The target is a DUF669 domain-containing protein from a marine sediment metagenome.

Target sequence: MAKKAAEPAVDFSEGDSLMVDLNDVEDVTFEALPRAIYPCVIAECEFNYSQASSNPMWTLVLEVSDGEYTGRKLYSHLVFAGKGLPITKRQLARIAPELFEGPFDPEDENVIASMLGKNIRAKVTQRKYEGEWTNNVRDLFPAGEEAGFGV

Starting binder: DDVDEEFFDELGFSENTRKMFRKFKKKFQEEILKVRKSGGNTTNVLRDYYGFLLFFIHLVNEV

Predicted complex (target, then binder):
């Protein structure tokens, strides 16, 4: 029946008093990239089905490869059926013309792997969502091609 | 966490959409652990995760 209580615990119960002073956090606000065309590498290519129509699609993870924003990630998608298919065709004709040599399965691991590591350029814009600016990948272009004229 | 399931239910995500989200989330979780193990700062990974969340929400609402 010992009732000898142990020594009271030290006051760590103020875990919520981990008073995170957000002013001490470097302002790593996740600022959107300025509108521009960025050189990127395709870091990931993932096969999925779209939510609304269950169309096959790729989700691309792009990584900016040169300049002030090197290392930043951008996300794009390519749908393989439905209303988005003409857009997918236009973009793939620019960045992966070899896929036009014959029919392919977008779920095929060899096709997906062939996209990894490609150098491309991404046209990036800003979009406001719920008070926050975020990036949208509007278009994809082949790396270094054109340069010359700007725009 | 059960937060993901509540989020999925609230937005009516299909099972394929949930699988996609879980795959990317797992990749981010693994990268966070890798950076922490090397003593690095996880801010860049969190920034990438937030960008993915915004893209994902747009994708499932628009596509």
């Amino acid at each position: 029946m010992a009732k000898k209580a142990a020594e009271p615990a030290v006051d760590f119960s103020e875990g919520d008093s981990l008073m995170v002073d957000l002013n001490d956090v470097e302002d790593v606000t996740f600022e959107a990239l300025p509108r521009a065309i960025y050189p990127c590498v395709i870091a990931e290519c993932e096969f999925n089905y779209s939510q609304a129509s269950s169309n096959p699609m790729w989700t691309l993870v792009l990584e900016v490869s040169d300049g002030e924003y090197t290392g930043r990630k951008l996300y794009s998608h390519l749908v393989f059926a439905g209303k988005g298919l003409p857009i997918t065709k236009r973009q793939l004709a620019r960045i992966a013309p070899e896929l036009f040599e014959g029919p392919f399965d977008p779920e095929d691991e060899n096709v997906i792997a062939s996209m990894l590591g490609k150098n491309i350029r991404a046209k990036v814009t800003q979009r406001k969502y719920e008070g926050e600016w975020t990036n949208n990948v509007r278009d994809l272009f082949p790396a270094g091609e054109e340069a010359g004229f700007g725009v | 966490d059960d937060v993901d399931e509540e989020f999925f239910d609230e937005l009516g995500f299909s099972e394929n959409t949930r699988k996609m989200f879980r795959k990317f989330k797992k990749k981010f979780q693994e990268e966070i652990l890798k950076v922490r193990k090397s003593g690095g700062n996880t801010t860049n990974v969190l920034r990438d995760y937030y960008g993915f969340l915004l893209f994902f929400i747009h994708l499932v609402n628009e596509v």

All structures and binding effects described here come from prediction, and none has been measured in a laboratory.

The first candidate, R47D+L59I, is strongly disfavored by the calculation. In the binder's third helix, R47 lies against the target's F30, close to the like charge of R72, while L59 rests on the target's M57 and H77. An aspartate might seem to suit R72, but the candidate cannot be placed reliably, and the two mutations cannot be judged separately. The starting binder remains the working design.

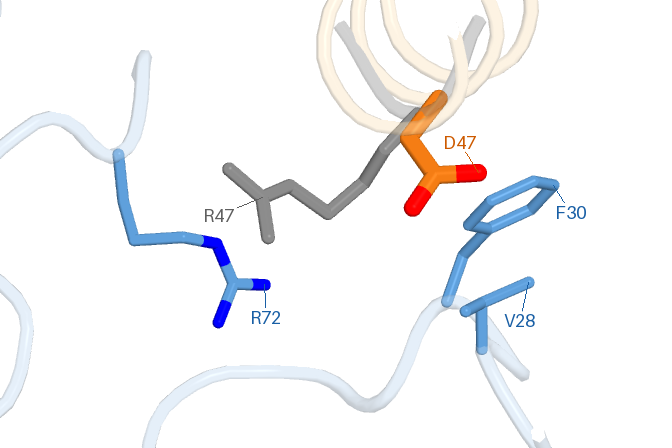
R47D, overlaid on the earlier pose near the target's V28, F30 and R72, with the old side chain gray, the new one orange and target residues blue. Each close-up shows one of several predicted models, with close polar atoms joined by dashes; the description keeps to bonds found in a majority of the models.

F55L is expected to reduce affinity sharply and is discarded. The ring of F55, also in the third helix, covers the target's T59, Y75 and S76. With leucine, no dependable binding arrangement emerges, suggesting that this patch of strands needs a broad aromatic face.

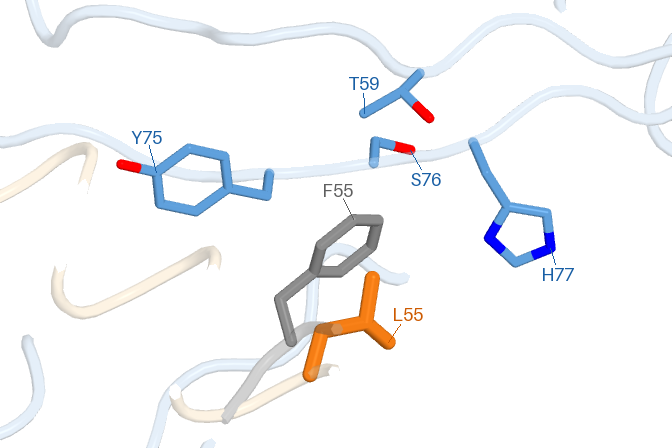
F55L, overlaid on the earlier pose beside the target's T59, Y75, S76 and H77.

The predicted effect of Y50H is positive. The third-helix tyrosine leans on the target's F30. Histidine keeps that contact and, as the binder shifts, adds a hydrogen bond to the target's E132. A smaller ring with polar nitrogens seems well suited to a site offering both an aromatic and an acidic partner. Y50H enters the working design.

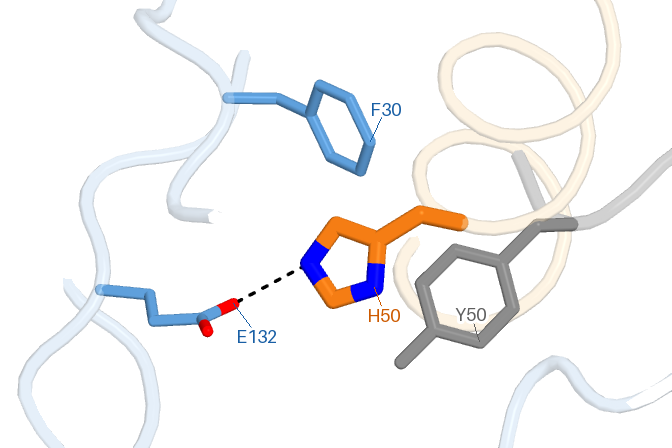
Y50H with the target's F30 and E132.

S14K+N41S leaves predicted affinity about the same and is not adopted. The binder's loop residue S14 hydrogen-bonds to the target's Q51 through backbone and side chain. Lysine retains the backbone bond and reaches the target's S54 and the backbone of Q51 and A52, without evident benefit. Binder position 41, in another loop, has no lasting target contact in either form.

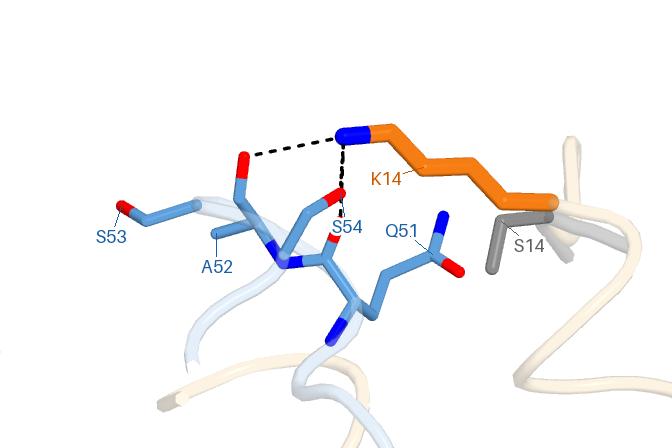
S14K with the target's Q51, A52, S53 and S54.

The calculation disfavors F24E+H58W. F24, in the binder's second helix, lies across the target's E46, T59 and V61. Glutamate gives up that packing and brings negative charge near the target's E44 and E46, a likely penalty. At binder position 58, tryptophan extends histidine's contact with the target's R127 to H77 and Y129. The binder shifts, its F55 loses the target's T59, and the pair is dropped.

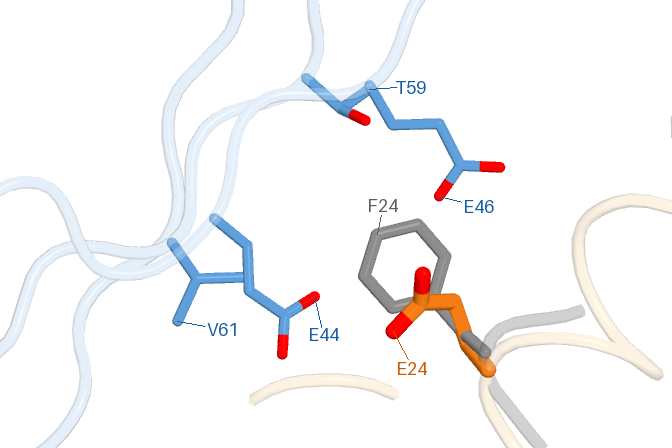
F24E with the target's E44, E46, T59 and V61.

For F52R, the predicted effect is neutral. Arginine preserves this third-helix position's contact with the target's Y75 and adds a salt bridge to E44. However, the binder moves, separating its F24 and H58 from the target's V61 and R127, respectively. Gain and loss may cancel, and the working design keeps F52.

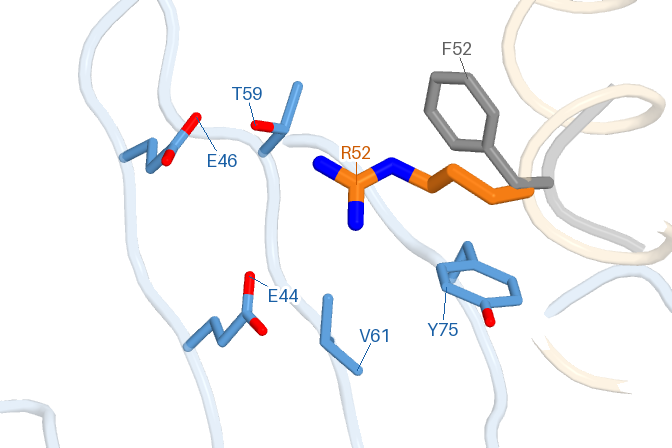
F52R with the target's E44, E46, T59, V61 and Y75.

L11E+M20V has a large negative predicted effect and is set aside. M20, in the second helix, spans the target's N48, M57 and T59, whereas the shorter valine reaches only N48 in a shifted pose. Binder position 11 makes no steady target contact before or after, but a charge replacing leucine could disturb the first helix's packing. Either mutation may be responsible.

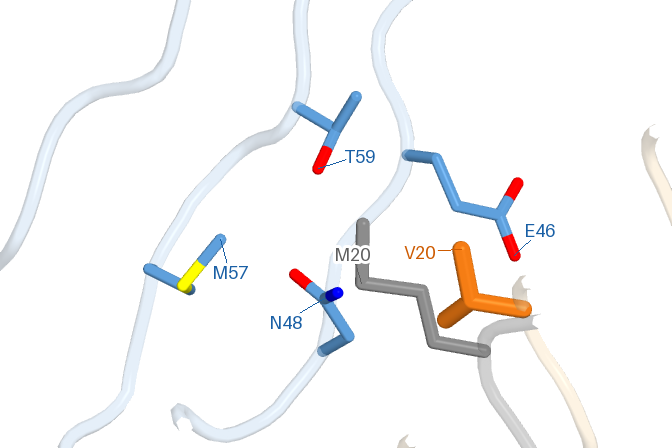
M20V with the target's E46, N48, M57 and T59.

M20Q+R47A is neither favored nor disfavored by the calculation. Glutamine trades methionine's contact with the target's M57 for hydrogen bonds to N48 and T59. Alanine still touches the target's F30 and removes the positive charge beside R72, while the binder's E31 gains a salt bridge to the target's K73. The working design is unchanged.

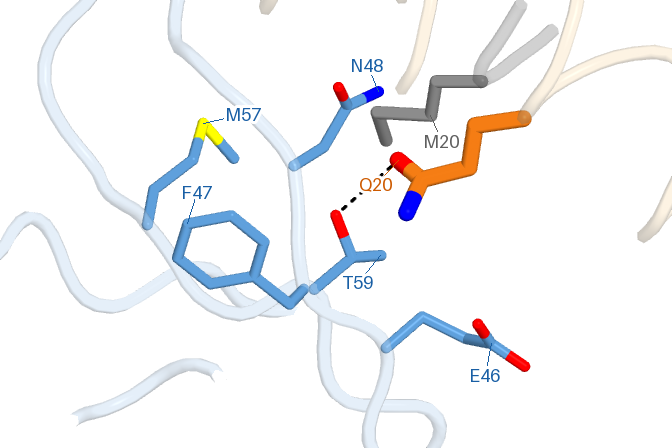
M20Q with the target's E46, F47, N48, M57 and T59.

A steep fall in affinity is expected from S14K+V60A, which is not kept. Lysine again bonds around the target's Q51, but alanine, late in the third helix, only grazes the Q51 that valine rested against, and the pose changes. Because S14K was tolerated earlier, the loss of valine's bulk is the likelier cause.

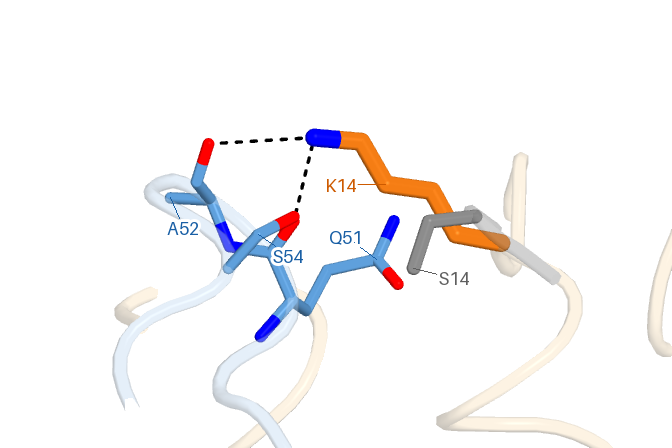
S14K with the target's Q51, A52 and S54.

Q29E makes little difference to predicted binding and is left out. The second-helix glutamine merely brushes the target's D11, and glutamate has no stable partner, as befits a peripheral position.

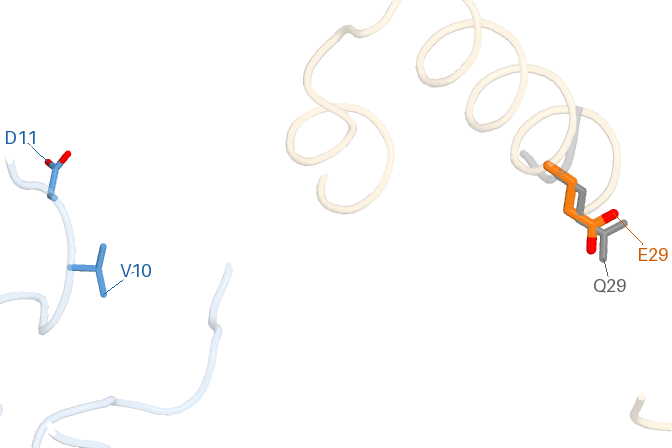
Q29E near the target's V10 and D11.

On its own, M20Q is expected to reduce affinity, so the working design retains methionine. Glutamine again hydrogen-bonds to the target's N48 and T59, but leaves M57 as the binder shifts. The new bonds apparently do not repay the lost packing here. Comparison with the neutral M20Q+R47A suggests that R47A offsets this cost.

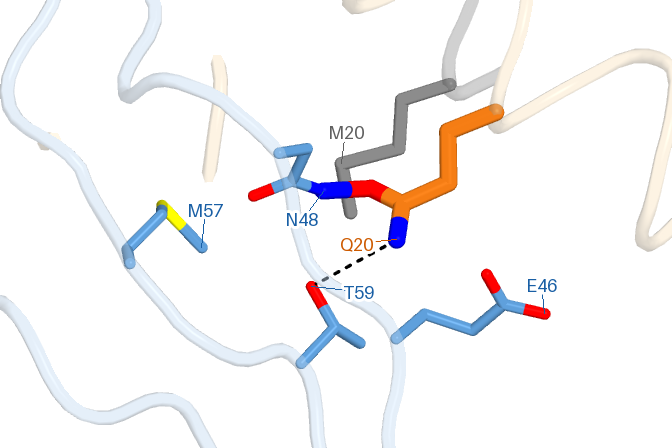
M20Q with the target's E46, N48, M57 and T59.

T17D+Y49F is heavily disfavored by the calculation and goes no further. The binder's T17, in the second helix, hydrogen-bonds to the target's Q51. Aspartate only touches it, and in the altered pose the binder's G12 and S14 lose their bonds to Q51 too. At binder position 49, faint contact with the target's A9 gives way to packing against F12. The broken Q51 network is a plausible cause, though neither mutation is isolated.

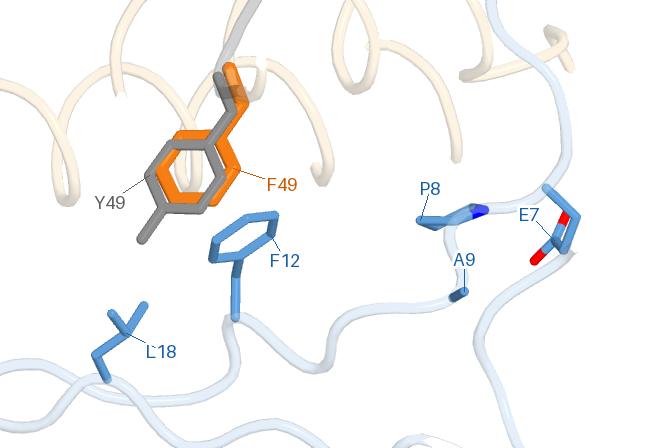
Y49F with the target's E7, P8, A9, F12 and L18.

N41S+H58W is expected to enhance affinity. Binder position 41 still makes no sustained contact. Tryptophan, in the third helix, spreads over the target's H77, R127 and Y129, where histidine met only R127, and the binder's N61 gains a hydrogen bond to Y129. The larger ring probably supplies the benefit, which F24E may have masked earlier. Both mutations join the working design.

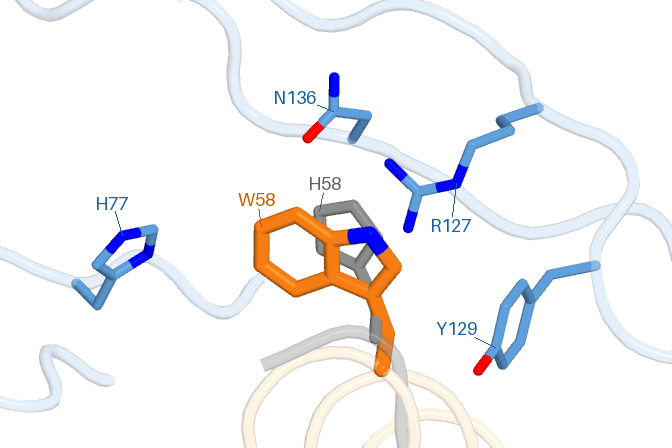
H58W with the target's H77, R127, Y129 and N136.

Applied to this updated binder, M20Q+R47A is favored by the calculation. Glutamine gives up contact with the target's T59 but hydrogen-bonds to N48, as the binder's N16 now does. Alanine leaves the target's F30 and scarcely reaches R72, which the binder's N44 and D48 now engage. The shift also costs contacts with the target's F12. Relief of repulsion at R72 may help, but the pair's earlier neutrality shows that context matters. Both mutations are carried forward.

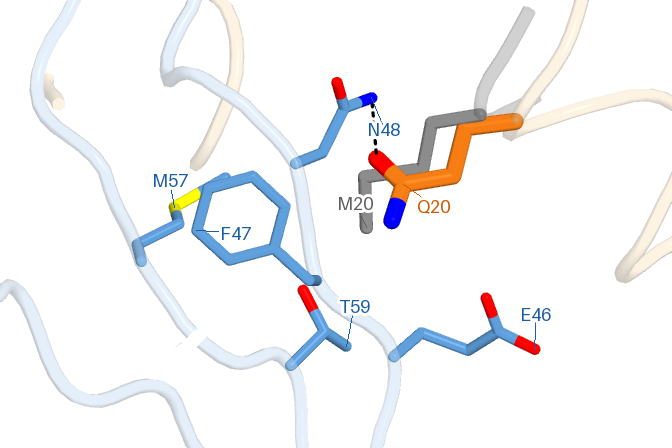
M20Q with the target's E46, F47, N48, M57 and T59.

The predicted effect of K27A+F28Q, in the second helix, is strongly negative, and the pair is rejected. K27 forms a salt bridge with the target's E44, while F28 only skims the target's Y75. The candidate has no trustworthy placement. Losing the charge pair could explain this, as could losing a ring that may support the binder's fold.

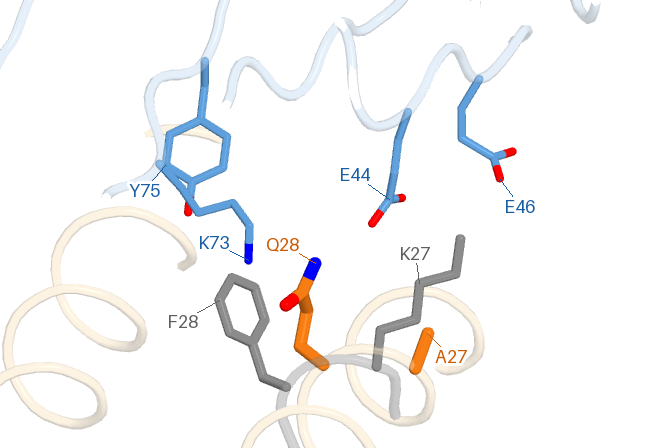
K27A+F28Q, overlaid on the earlier pose near the target's E44, E46, K73 and Y75.

F7L+F24E is expected to reduce affinity greatly and is also dropped. F7, in the binder's first helix, has no regular target partner, whereas F24 covers the target's E46, T59 and V61. The complex becomes too uncertain to interpret, consistent with glutamate being unsuited to this acidic neighborhood, although F7L may contribute.

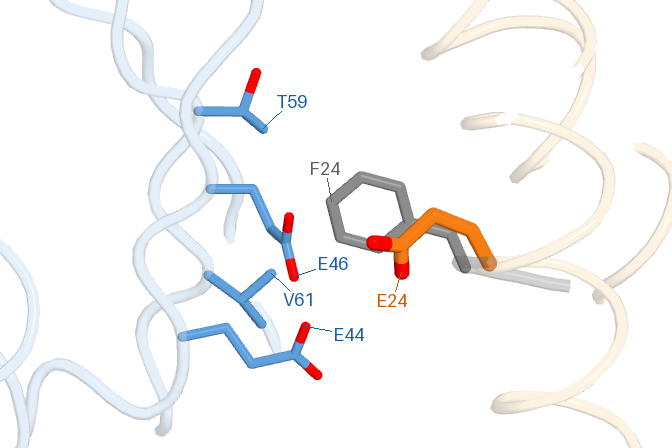
F24E, overlaid on the earlier pose beside the target's E44, E46, T59 and V61.

The calculation strongly disfavors D2E+L59I, leaving the working design intact. Binder position 2 stays clear of the interface. Isoleucine keeps leucine's contact with the target's M57 but loses H77, and the binder's L54 parts from the target's T134. Since both candidates containing L59I fare badly, branching nearer the backbone probably fits this site poorly.

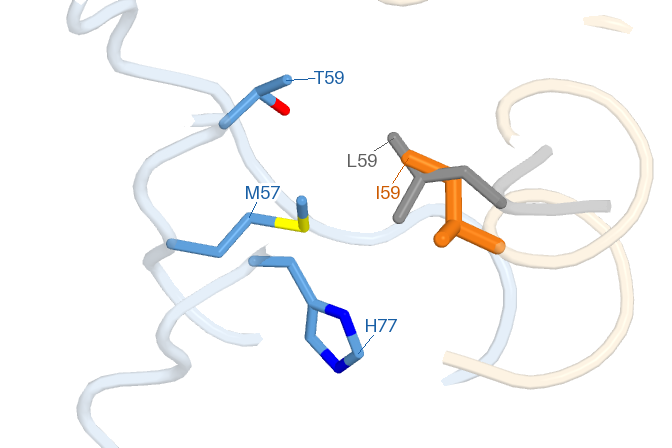
L59I with the target's M57, T59 and H77.

For S14K+F24E, the predicted effect is large and negative, and neither mutation is retained. S14 bonds to the target's Q51 and F24 covers the patch around T59, but their replacements cannot be positioned with confidence. F24E is the stronger suspect, because every candidate carrying it is disfavored, while S14K has appeared in a neutral one.

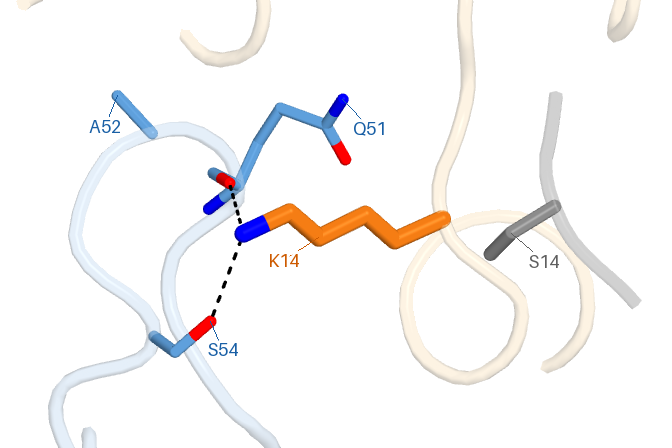
S14K with the target's Q51, A52 and S54.

L11Y+G51Q is expected to reduce affinity markedly and is not taken up. The binder's L11 lacks a steady target contact, and its third-helix G51 lies just within reach of the target's Y75 and T134. No reliable complex is obtained. Glutamine may crowd a space that only fits a very small residue, though tyrosine could also disturb the binder.

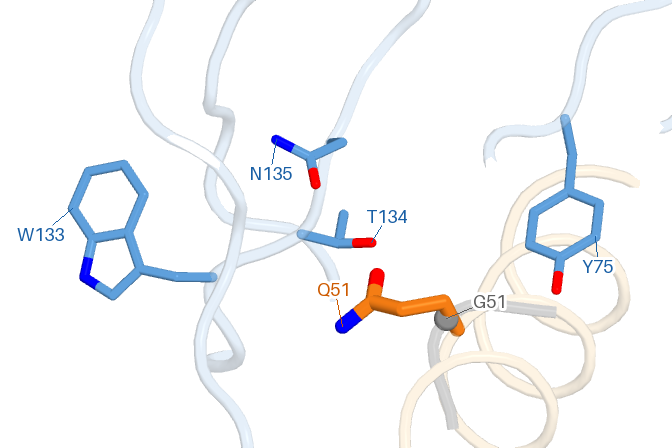
G51Q, overlaid on the earlier pose near the target's Y75, W133, T134 and N135.

The best design overall carries M20Q+N41S+R47A+Y50H+H58W. The calculation favors it far above the starting binder and models its interface with confidence.

Final binder: DDVDEEFFDELGFSENTRKQFRKFKKKFQEEILKVRKSGGSTTNVLADYHGFLLFFIWLVNEV

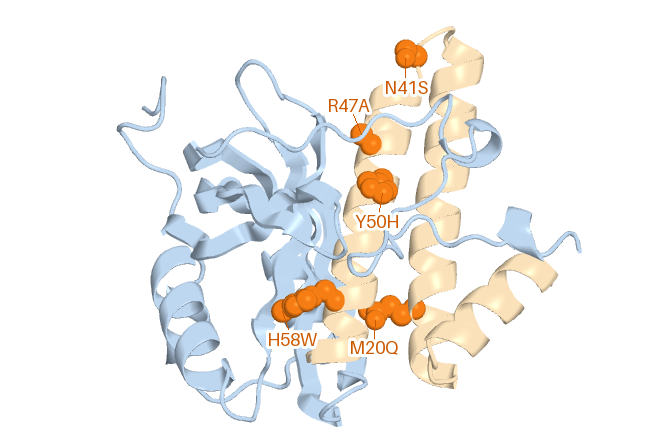
The final complex, with the target pale blue, the binder pale orange and side chains that differ from the start shown as orange spheres.

Against this target, the predictions favor a binder that covers the strands with large nonpolar side chains: F24 over the target's T59 and V61, F55 over T59, Y75 and S76, W58 against H77 and Y129, and L59 against M57 and H77.

Around that center, they favor matched polar partners. The binder's H50 serves the target's F30 and E132, its K23 and K27 pair with the acidic E46 and E44, and its E31 and D48 meet the basic K73 and R72. The target's Q51 takes hydrogen bonds from the binder's G12, S14 and T17, with V60 alongside. Glutamine at binder position 20 is favored only together with alanine at 47, and only in the design already carrying N41S+H58W.

The clearest predicted liabilities are leucine at binder position 55, glutamate at 24 and isoleucine at 59. Evidence from paired mutations also argues, less firmly, against shrinking the binder's V60, enlarging its G51, placing valine at 20, removing the charge of K27 or disrupting the bonds to the target's Q51.